# Designing a nanobody against a PilZ domain-containing protein

A tryptophan on one of the target's strands offers a binder a broad aromatic surface to lean on. The target is a PilZ domain-containing protein from Methylobacteriaceae, and the binder is a 122-residue nanobody.

Target sequence: MAGYRDLFLQDAFKVGLISSSGIRNDIGCLIWDETPDGVDVEVGPDVVVPDSVRLFIGCMKIDCRCAVVEREGCRLHLAFVR

Starting design: QVQLVESGGGMVQPGGSLRLSCAASGFTFSKYAMSWVRRAPGKGPEWVSTISAKDVFAYYADSVKGRFTISRDNAKNTLYLQMNSLKPEDTALYYCARITIGFSEDPISYHWGQGTQVTVSS

Folding the sequences together gives this model.
């Protein structure tokens, strides 16, 4: 996948990957806001995000489980699960 | 075919202002979120700002909040960065970037231009 994702620039973009054991491919997301308890993200249209997911955000050094606690169109609030 | 061409950089004194432009072609500009990223000499890339495609909603790095404004003109296929109250620390090569998010084998992809140099020095 040359040229589509540059590891040196990955931390320069406020983006994340959403994954779950029940889905084949990771889901890309934009990171809009963060709080101590979670993050607000945007996913593409026609994307179905499970209620429980793993969230990776390189620029924030986040790699954890999350619950989707709010959905409004393409915008989701993901709460960290500790 | 995706082309992003940055312009508007230059030399400016501390406290000054510049407006960067990014001309986009080869894709439907209004369907994509767009970002500014900068790379200072001897440092890695730093995210500056992102603007949404549909909900003209913008988000900024803390280091530029209140000083920089990202905007877009979808009729002109152009992204802008208005930079005010410039500091020597803002000296960098500024890149315009298109971000694509999805759910396929390539869930995040990027296209960026060659960059435009901004130098803040007395």
């Amino acid at each position: 996948m040359a040229g589509y994702r540059d590891l040196f620039l990955q931390d320069a973009f406020k983006v994340g990957l959403i994954s779950s054991s029940g889905i084949r491919n990771d889901i890309g997301c934009l990171i809009w806001d963060e709080t101590p308890d979670g993050v607000d993200v945007e996913v593409g249209p026609d994307v179905v995000v499970p209620d429980s997911v793993r969230l990776f955000i390189g620029c924030m050094k986040i790699d954890c489980r999350c619950a989707v606690v709010e959905r409004e169109g393409c915008r989701l609030h993901l709460a960290f699960v500790r | 075919q995706v082309q992003l061409v940055e312009s508007g950089g230059g030399m400016v004194q501390p406290g000054g202002s510049l407006r960067l432009s990014c001309a986009a072609s080869g894709f439907t500009f209004s369907k994509y979120a767009m970002s500014w990223v900068r790379r200072a000499p001897g440092k890695g890339p730093e995210w500056v700002s992102t603007i949404s495609a549909k909900d003209v909603f913008a988000y900024y790095a803390d280091s530029v909040k209140g000083r920089f404004t990202i905007s877009r003109d979808n009729a002109k296929n152009t992204l802008y960065l208005q930079m005010n109250s410039l500091k020597p620390e803002d000296t960098a090569l500024y890149y315009c970037a298109r971000i694509t998010i999805g759910f396929s084998e390539d869930p995040i992809s990027y296209h960026w231009g060659q960059g435009t140099q901004v130098t803040v020095s007395s």

All structures and effects described here are computed predictions, and real binding may differ. Numbering runs sequentially along each chain, without an antibody scheme. Residues belong to the binder unless marked as the target's.

At the start, CDR2 surrounds that tryptophan, target W32. CDR3 lies along target I27 to L30 and joins CDR1 and the framework in covering target F13. Each variant is built on the best design so far, and its changes are carried forward only if it does better.

## I99D

The modeled complex suggests that I99D greatly loosens binding relative to the starting design. In CDR3, I99 rests against target F13, V15 and L30, whereas the aspartate variant cannot be placed reliably. Burying a charge in this nonpolar patch is probably costly.

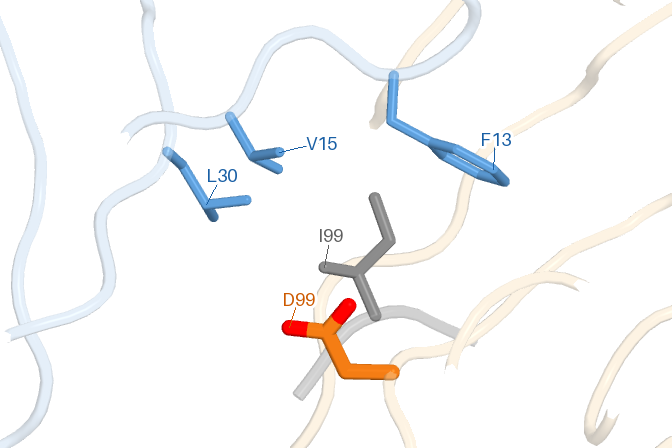
I99D laid onto the earlier pose, with the old side chain gray, the new one orange and target F13, V15 and L30 blue. In every panel, a dashed line is a polar contact in that particular model; the description keeps to bonds found in a majority of the models.

## S52D + Y59L

Our model estimates that S52D + Y59L leaves binding about the same, so the starting design stays. Both CDR2 positions still touch target W32, although leucine gives up the tyrosine's contacts with target K14 and D33. Either those matter little in this pose or the changes offset each other.

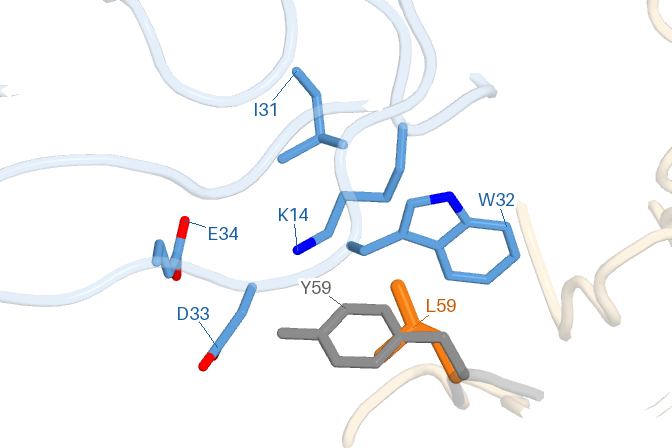
Y59L beside target K14, W32 and D33.

## P107V + Y110F

P107V + Y110F appears beneficial to predicted binding, and both CDR3 changes are kept. Position 107 moves from target L17, D26 and I27 to target V15 and G28. F110 retains the contact with target F13 and adds target L9, nonpolar neighbors that suit a ring without a hydroxyl.

The whole binder also shifts. It gives up some contacts, including I99 with target L30, but K31 and Y32 in CDR1 now reach target P45, and K31 forms a salt bridge with target D46. Neither change can be credited alone.

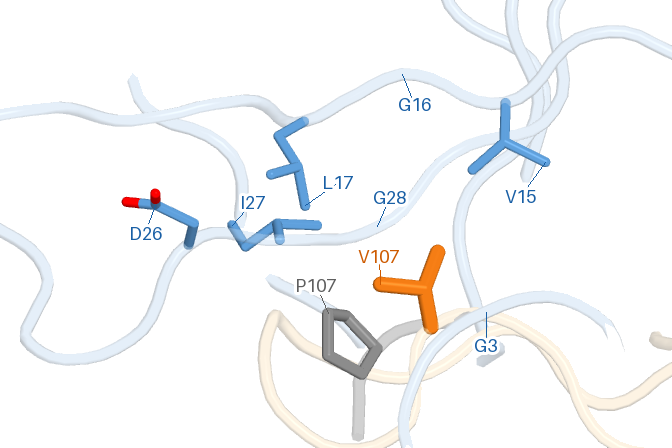
P107V with target V15, L17, D26, I27 and G28.

## I99V + S104G

Once I99V + S104G is made, the binder is expected to grip more loosely than the best design so far. The shorter valine only grazes target F13, where isoleucine sits firmly. G104 preserves the serine's backbone hydrogen bond to target D26, so thinner packing or a more flexible CDR3 may be responsible.

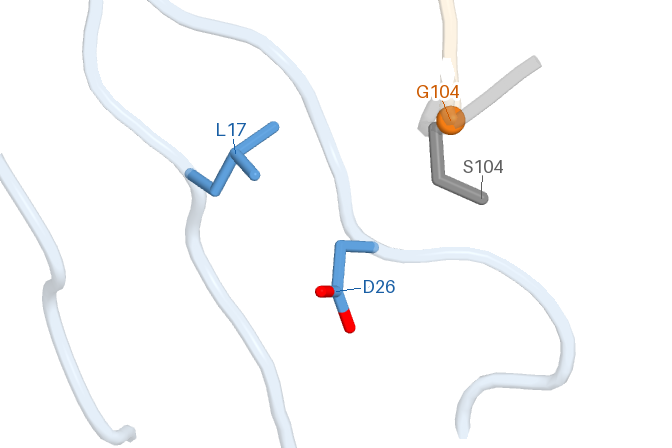
S104G near target L17 and D26.

## Y59F + D106W

The computed binding outlook for Y59F + D106W is strongly negative, and no dependable pose emerges. In the best design so far, Y59 leans on target W32 and hydrogen-bonds to its backbone, which phenylalanine's side chain cannot do. D106 in CDR3 has no stable target contact, but a bulky tryptophan could disturb the loop. Either change may be the cause.

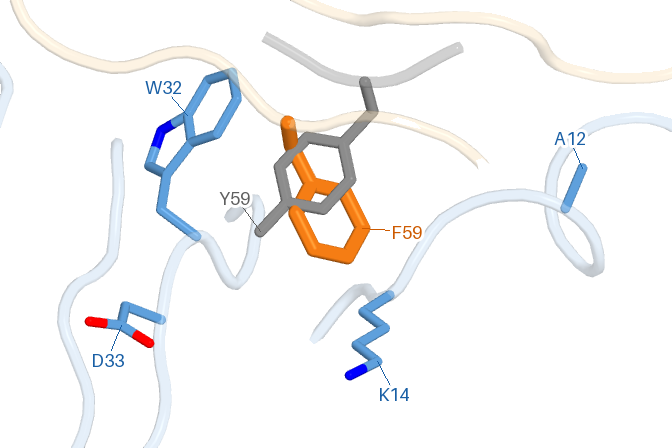
Y59F with target A12, K14, W32 and D33.

## A33K + S104T

Introduced into the binder, A33K + S104T gives a predicted affinity that is severely compromised. In CDR1, K33 keeps alanine's contact with target W32 and adds a salt bridge to target E42, while T104 loses the backbone bond to target D26. The binder shifts, pulling K31 and Y32 away from target P45 and D46. A new salt bridge need not repay what is lost elsewhere.

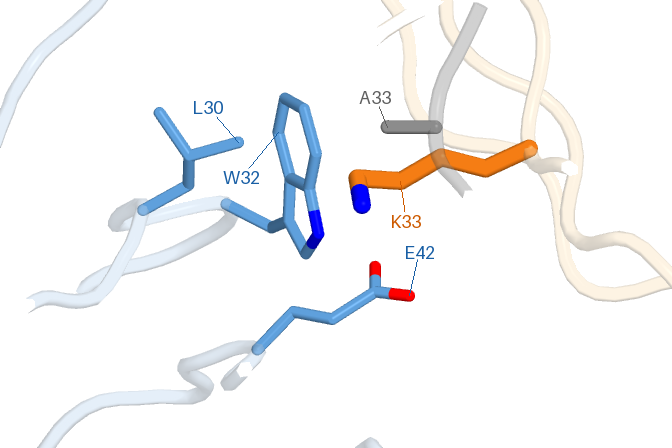
A33K with target L30, W32 and E42.

## Y59I + F103V

Modeling suggests that Y59I + F103V loosens binding sharply, with no trustworthy placement of the binder. The pair removes the tyrosine that bonds to target W32 and the CDR3 ring that covers target N25, D26 and I27. Smaller branched side chains may fit these surfaces poorly, though their effects cannot be separated.

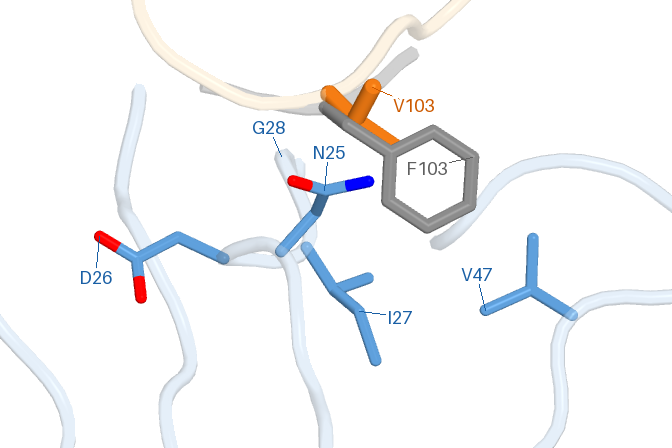
F103V beside target N25, D26 and I27.

## I51M + D106V

Our model estimates that I51M + D106V greatly diminishes binding. In CDR2, I51 only brushes target W32, and methionine makes no lasting contact. V106, unlike the aspartate, settles on target V15 and G28. The pose moves, and the Y59 hydrogen bond and the I101 contact with target C29 disappear. The new hydrophobic residue may draw CDR3 into a less favorable arrangement.

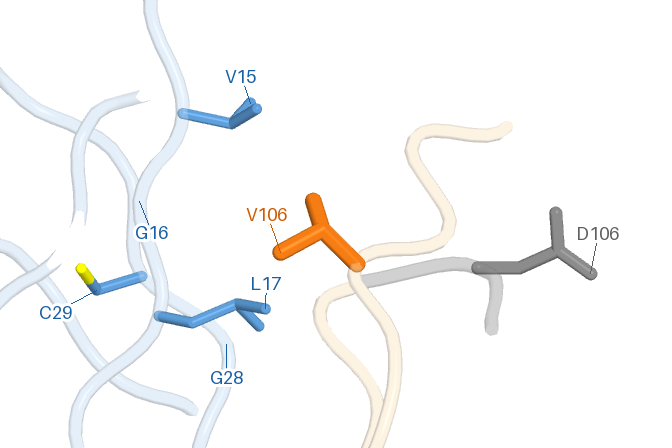
D106V near target V15 and G28, with the old binder laid onto the new pose.

## A53S + K54D

In the prediction, A53S + K54D appears beneficial to binding, and both CDR2 changes are carried forward. S53 keeps the backbone hydrogen bond to target E42 and adds one through its hydroxyl. K54 hardly reaches target E72, whereas D54 forms a salt bridge with target R75, against which V56 and F57 now also rest. The pair plausibly matches the local charges better.

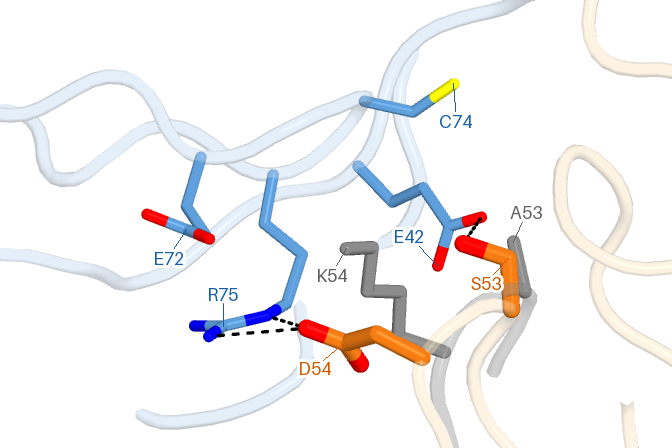
A53S + K54D with target E42, E72, C74 and R75.

## K31R + S104G

With K31R + S104G, the binder is predicted to hold the target more loosely. Arginine preserves lysine's contacts with target P45 and D46, and G104 preserves the backbone bond. However, I101 loses target C29 and F103 loses target D26. S104G also appears in an earlier unfavorable pair, which casts suspicion on it without isolating it.

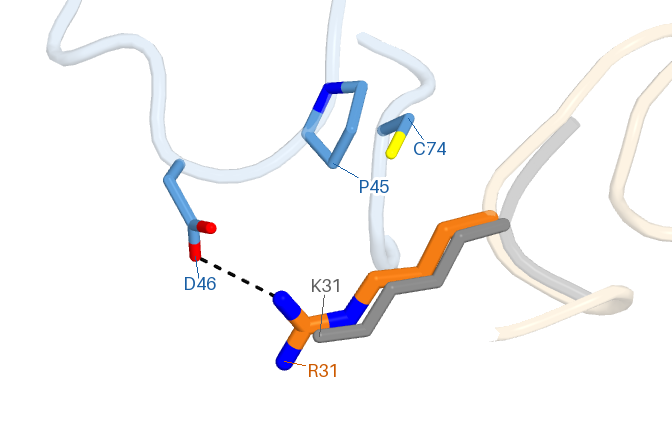
K31R with target P45, D46 and C74.

## V56I + G102Q

For V56I + G102Q, the modeled binding outlook is very poor. Isoleucine in CDR2 meets target R75 as valine does. In CDR3, glutamine loses the backbone hydrogen bond that G102 makes with target G28. The S104 backbone bond goes too, as do I101's contacts with target C29 and E42, suggesting that the loop no longer lies snugly along the strand.

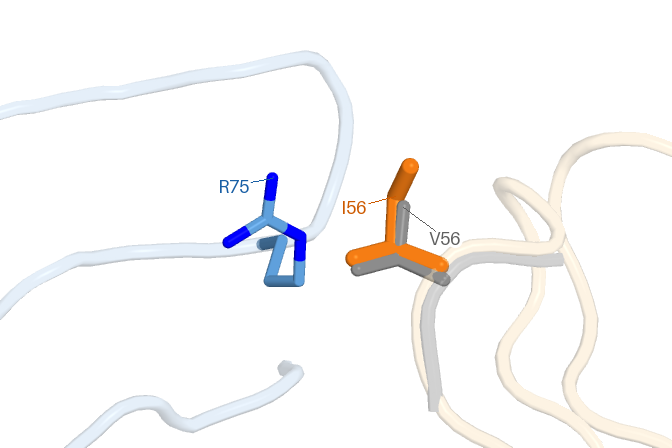
V56I beside target R75.

## G102N

On its own, G102N severely compromises predicted affinity. Asparagine only skims target G28, the backbone bond is gone, and I101 loses target C29. A new contact between K31 and target C74 does not compensate. This isolates position 102, where glycine's small size or backbone freedom probably lets the main chains pair.

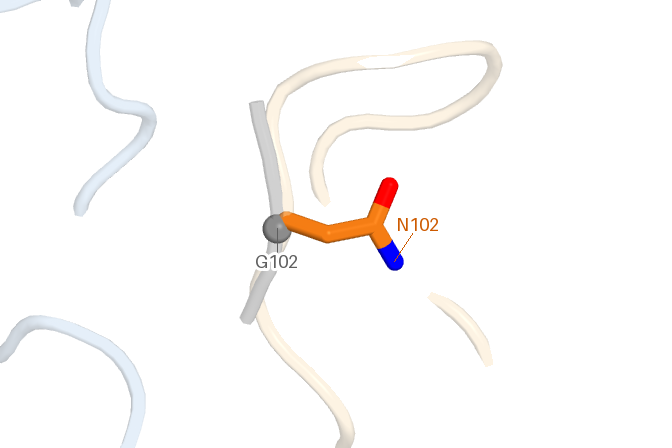
G102N, with no target residue close enough to be drawn.

## V56E

The modeled complex suggests that V56E makes binding much looser. Glutamate touches target R75 as valine does, but forms no salt bridge with it. Elsewhere, F103 loses target D26 and W112 gains target F8. These contacts do not explain so large a drop.

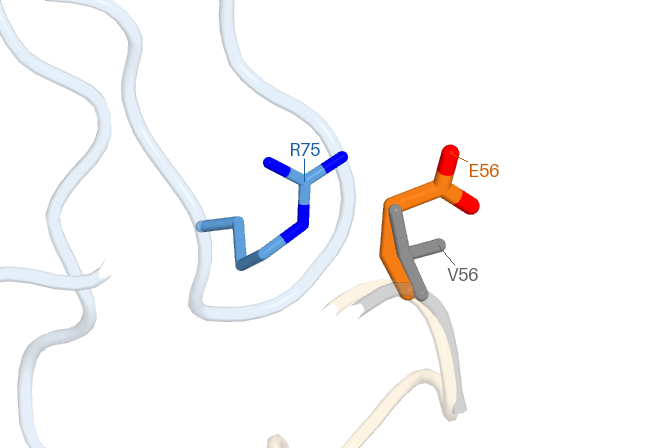
V56E beside target R75.

## V56E + Y59W

Our model estimates that V56E + Y59W diminishes binding. Position 56 trades its contact with target R75 for a place near the like charge of target E72. W59 spreads over target W32, D33 and R75, bonding to target D40 instead of the target W32 backbone. The binder shifts and loses its hold on target P45 and D46. Repulsion and displacement may both contribute.

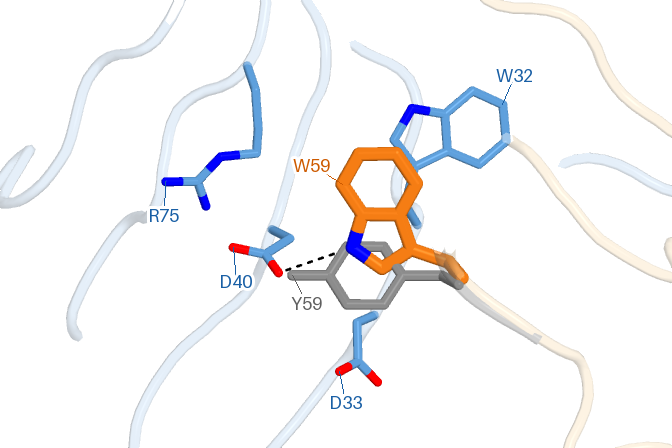
Y59W with target W32, D33, D40 and R75, the old binder laid onto the new pose.

## G102A + D106G

G102A + D106G appears highly detrimental to computed binding. A102 loses the backbone bond to target G28, and I101 parts from target E42. Position 106 merely exchanges a faint contact with target G3 for faint ones with target Q10, V15 and L17. Even a methyl group may be too much at 102, although G106 could contribute.

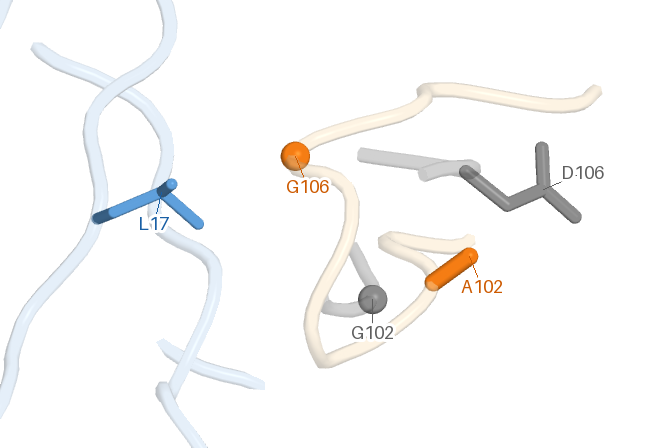
G102A + D106G near target L17, with the old binder laid onto the new pose.

## F57Y

Once F57Y is made, the binder is expected to grip more tightly, and the change is kept. The CDR2 ring still lies against target W32, D33, D40 and R75, and its new hydroxyl hydrogen-bonds to target D40. The gain likely comes from adding a polar bond while preserving the packing.

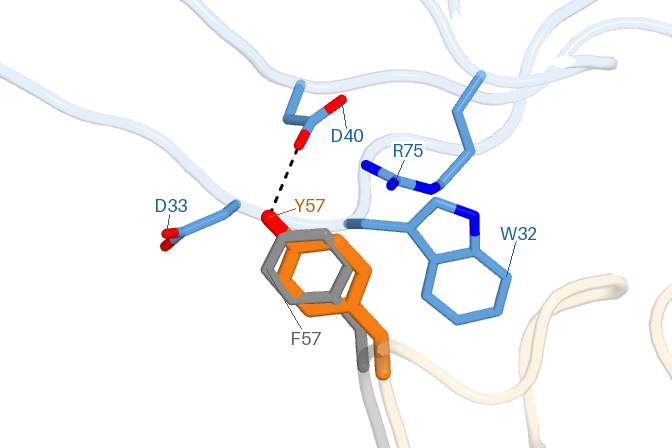
F57Y with target W32, D33, D40 and R75.

## Y59W

The predicted binding outlook for Y59W alone is negative. Tryptophan again reaches beyond target W32 to target D33, D40 and R75, replacing tyrosine's bond to the backbone with one to target D40. Again the pose shifts, and K31 and Y32 lose their partners. The larger ring seems to gain local contact at the expense of the overall fit.

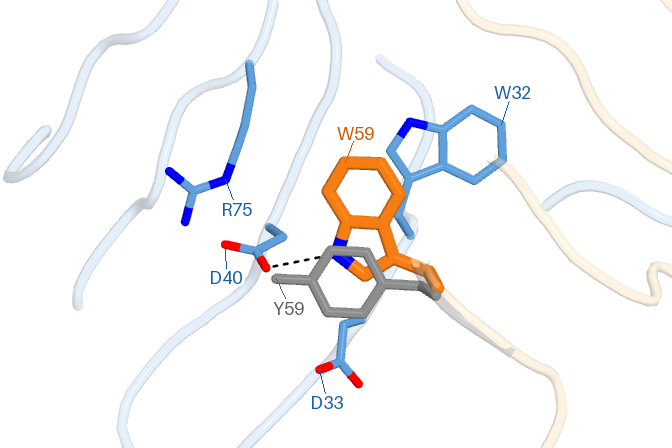
Y59W among target W32, D33, D40 and R75, with the old binder laid onto the new pose.

## V56I + G102N

Introduced together, V56I + G102N give a much lower modeled affinity. I56 keeps the contact with target R75, but N102 scarcely meets target G28. The backbone bonds at 102 and 104 vanish, I101 loses target C29, and F103 loses target N25. Given its effect alone, G102N is the likely cause.

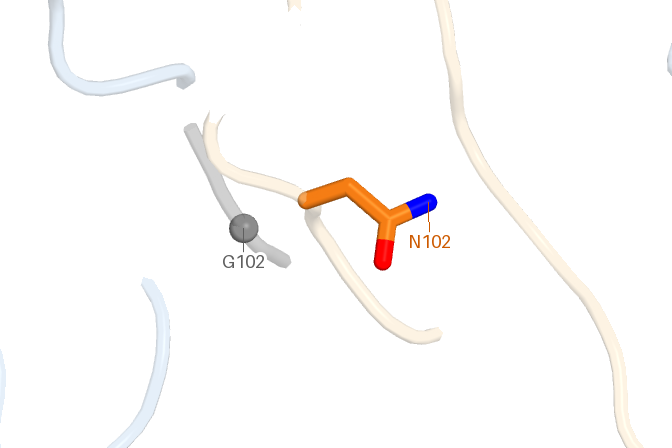
G102N in this variant, with no target residue near enough to show.

## S35Y

The modeled complex suggests that S35Y loosens binding. In CDR1, serine lightly touches target F13, whereas tyrosine presses on target F13 and L30 and hydrogen-bonds to target W32 and E42. Yet the binder moves, and K31 and Y32 leave target P45 and D46. The added bulk probably forces that trade.

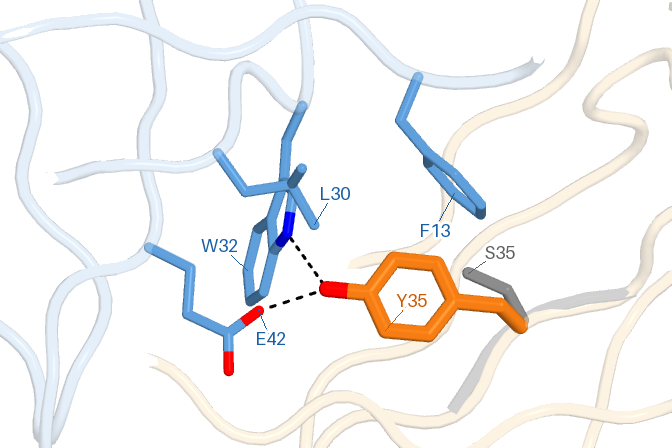
S35Y with target F13, L30, W32 and E42, the old binder laid onto the new pose.

## What this target wants from a binder

The best design overall carries A53S + K54D + F57Y + P107V + Y110F. It is predicted to bind far better than the start, with moderate confidence in the modeled interface.

Final design: QVQLVESGGGMVQPGGSLRLSCAASGFTFSKYAMSWVRRAPGKGPEWVSTISSDDVYAYYADSVKGRFTISRDNAKNTLYLQMNSLKPEDTALYYCARITIGFSEDVISFHWGQGTQVTVSS

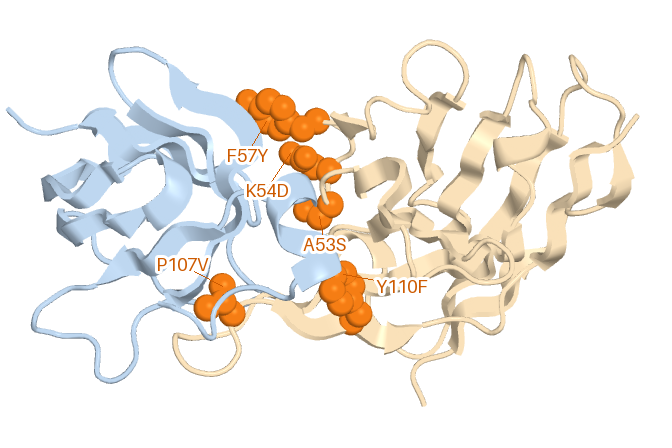
The final complex, with the target pale blue, the binder pale orange and side chains that differ from the start as orange spheres.

The predictions favor a CDR3 whose backbone pairs with target G28 and D26, using glycine at 102 and probably serine at 104, with I101 and F103 packed alongside. They favor nonpolar side chains at 99, 107, 108 and 110 over target L9, F13, V15 and L30.

Around target W32, they favor tyrosines at 57 and 59, which combine ring packing with hydrogen bonds, although leucine at 59 is tolerated alongside S52D in the starting design. Serine at 53 and aspartate at 54, tested together, suit target E42 and R75.

They disfavor acidic residues at 99 or 56, replacement of G102, and extra bulk at 35 or 59. Variants that pull K31 and Y32 off target P45 and D46 consistently fare worse in the model, so a new contact should be judged together with what it displaces.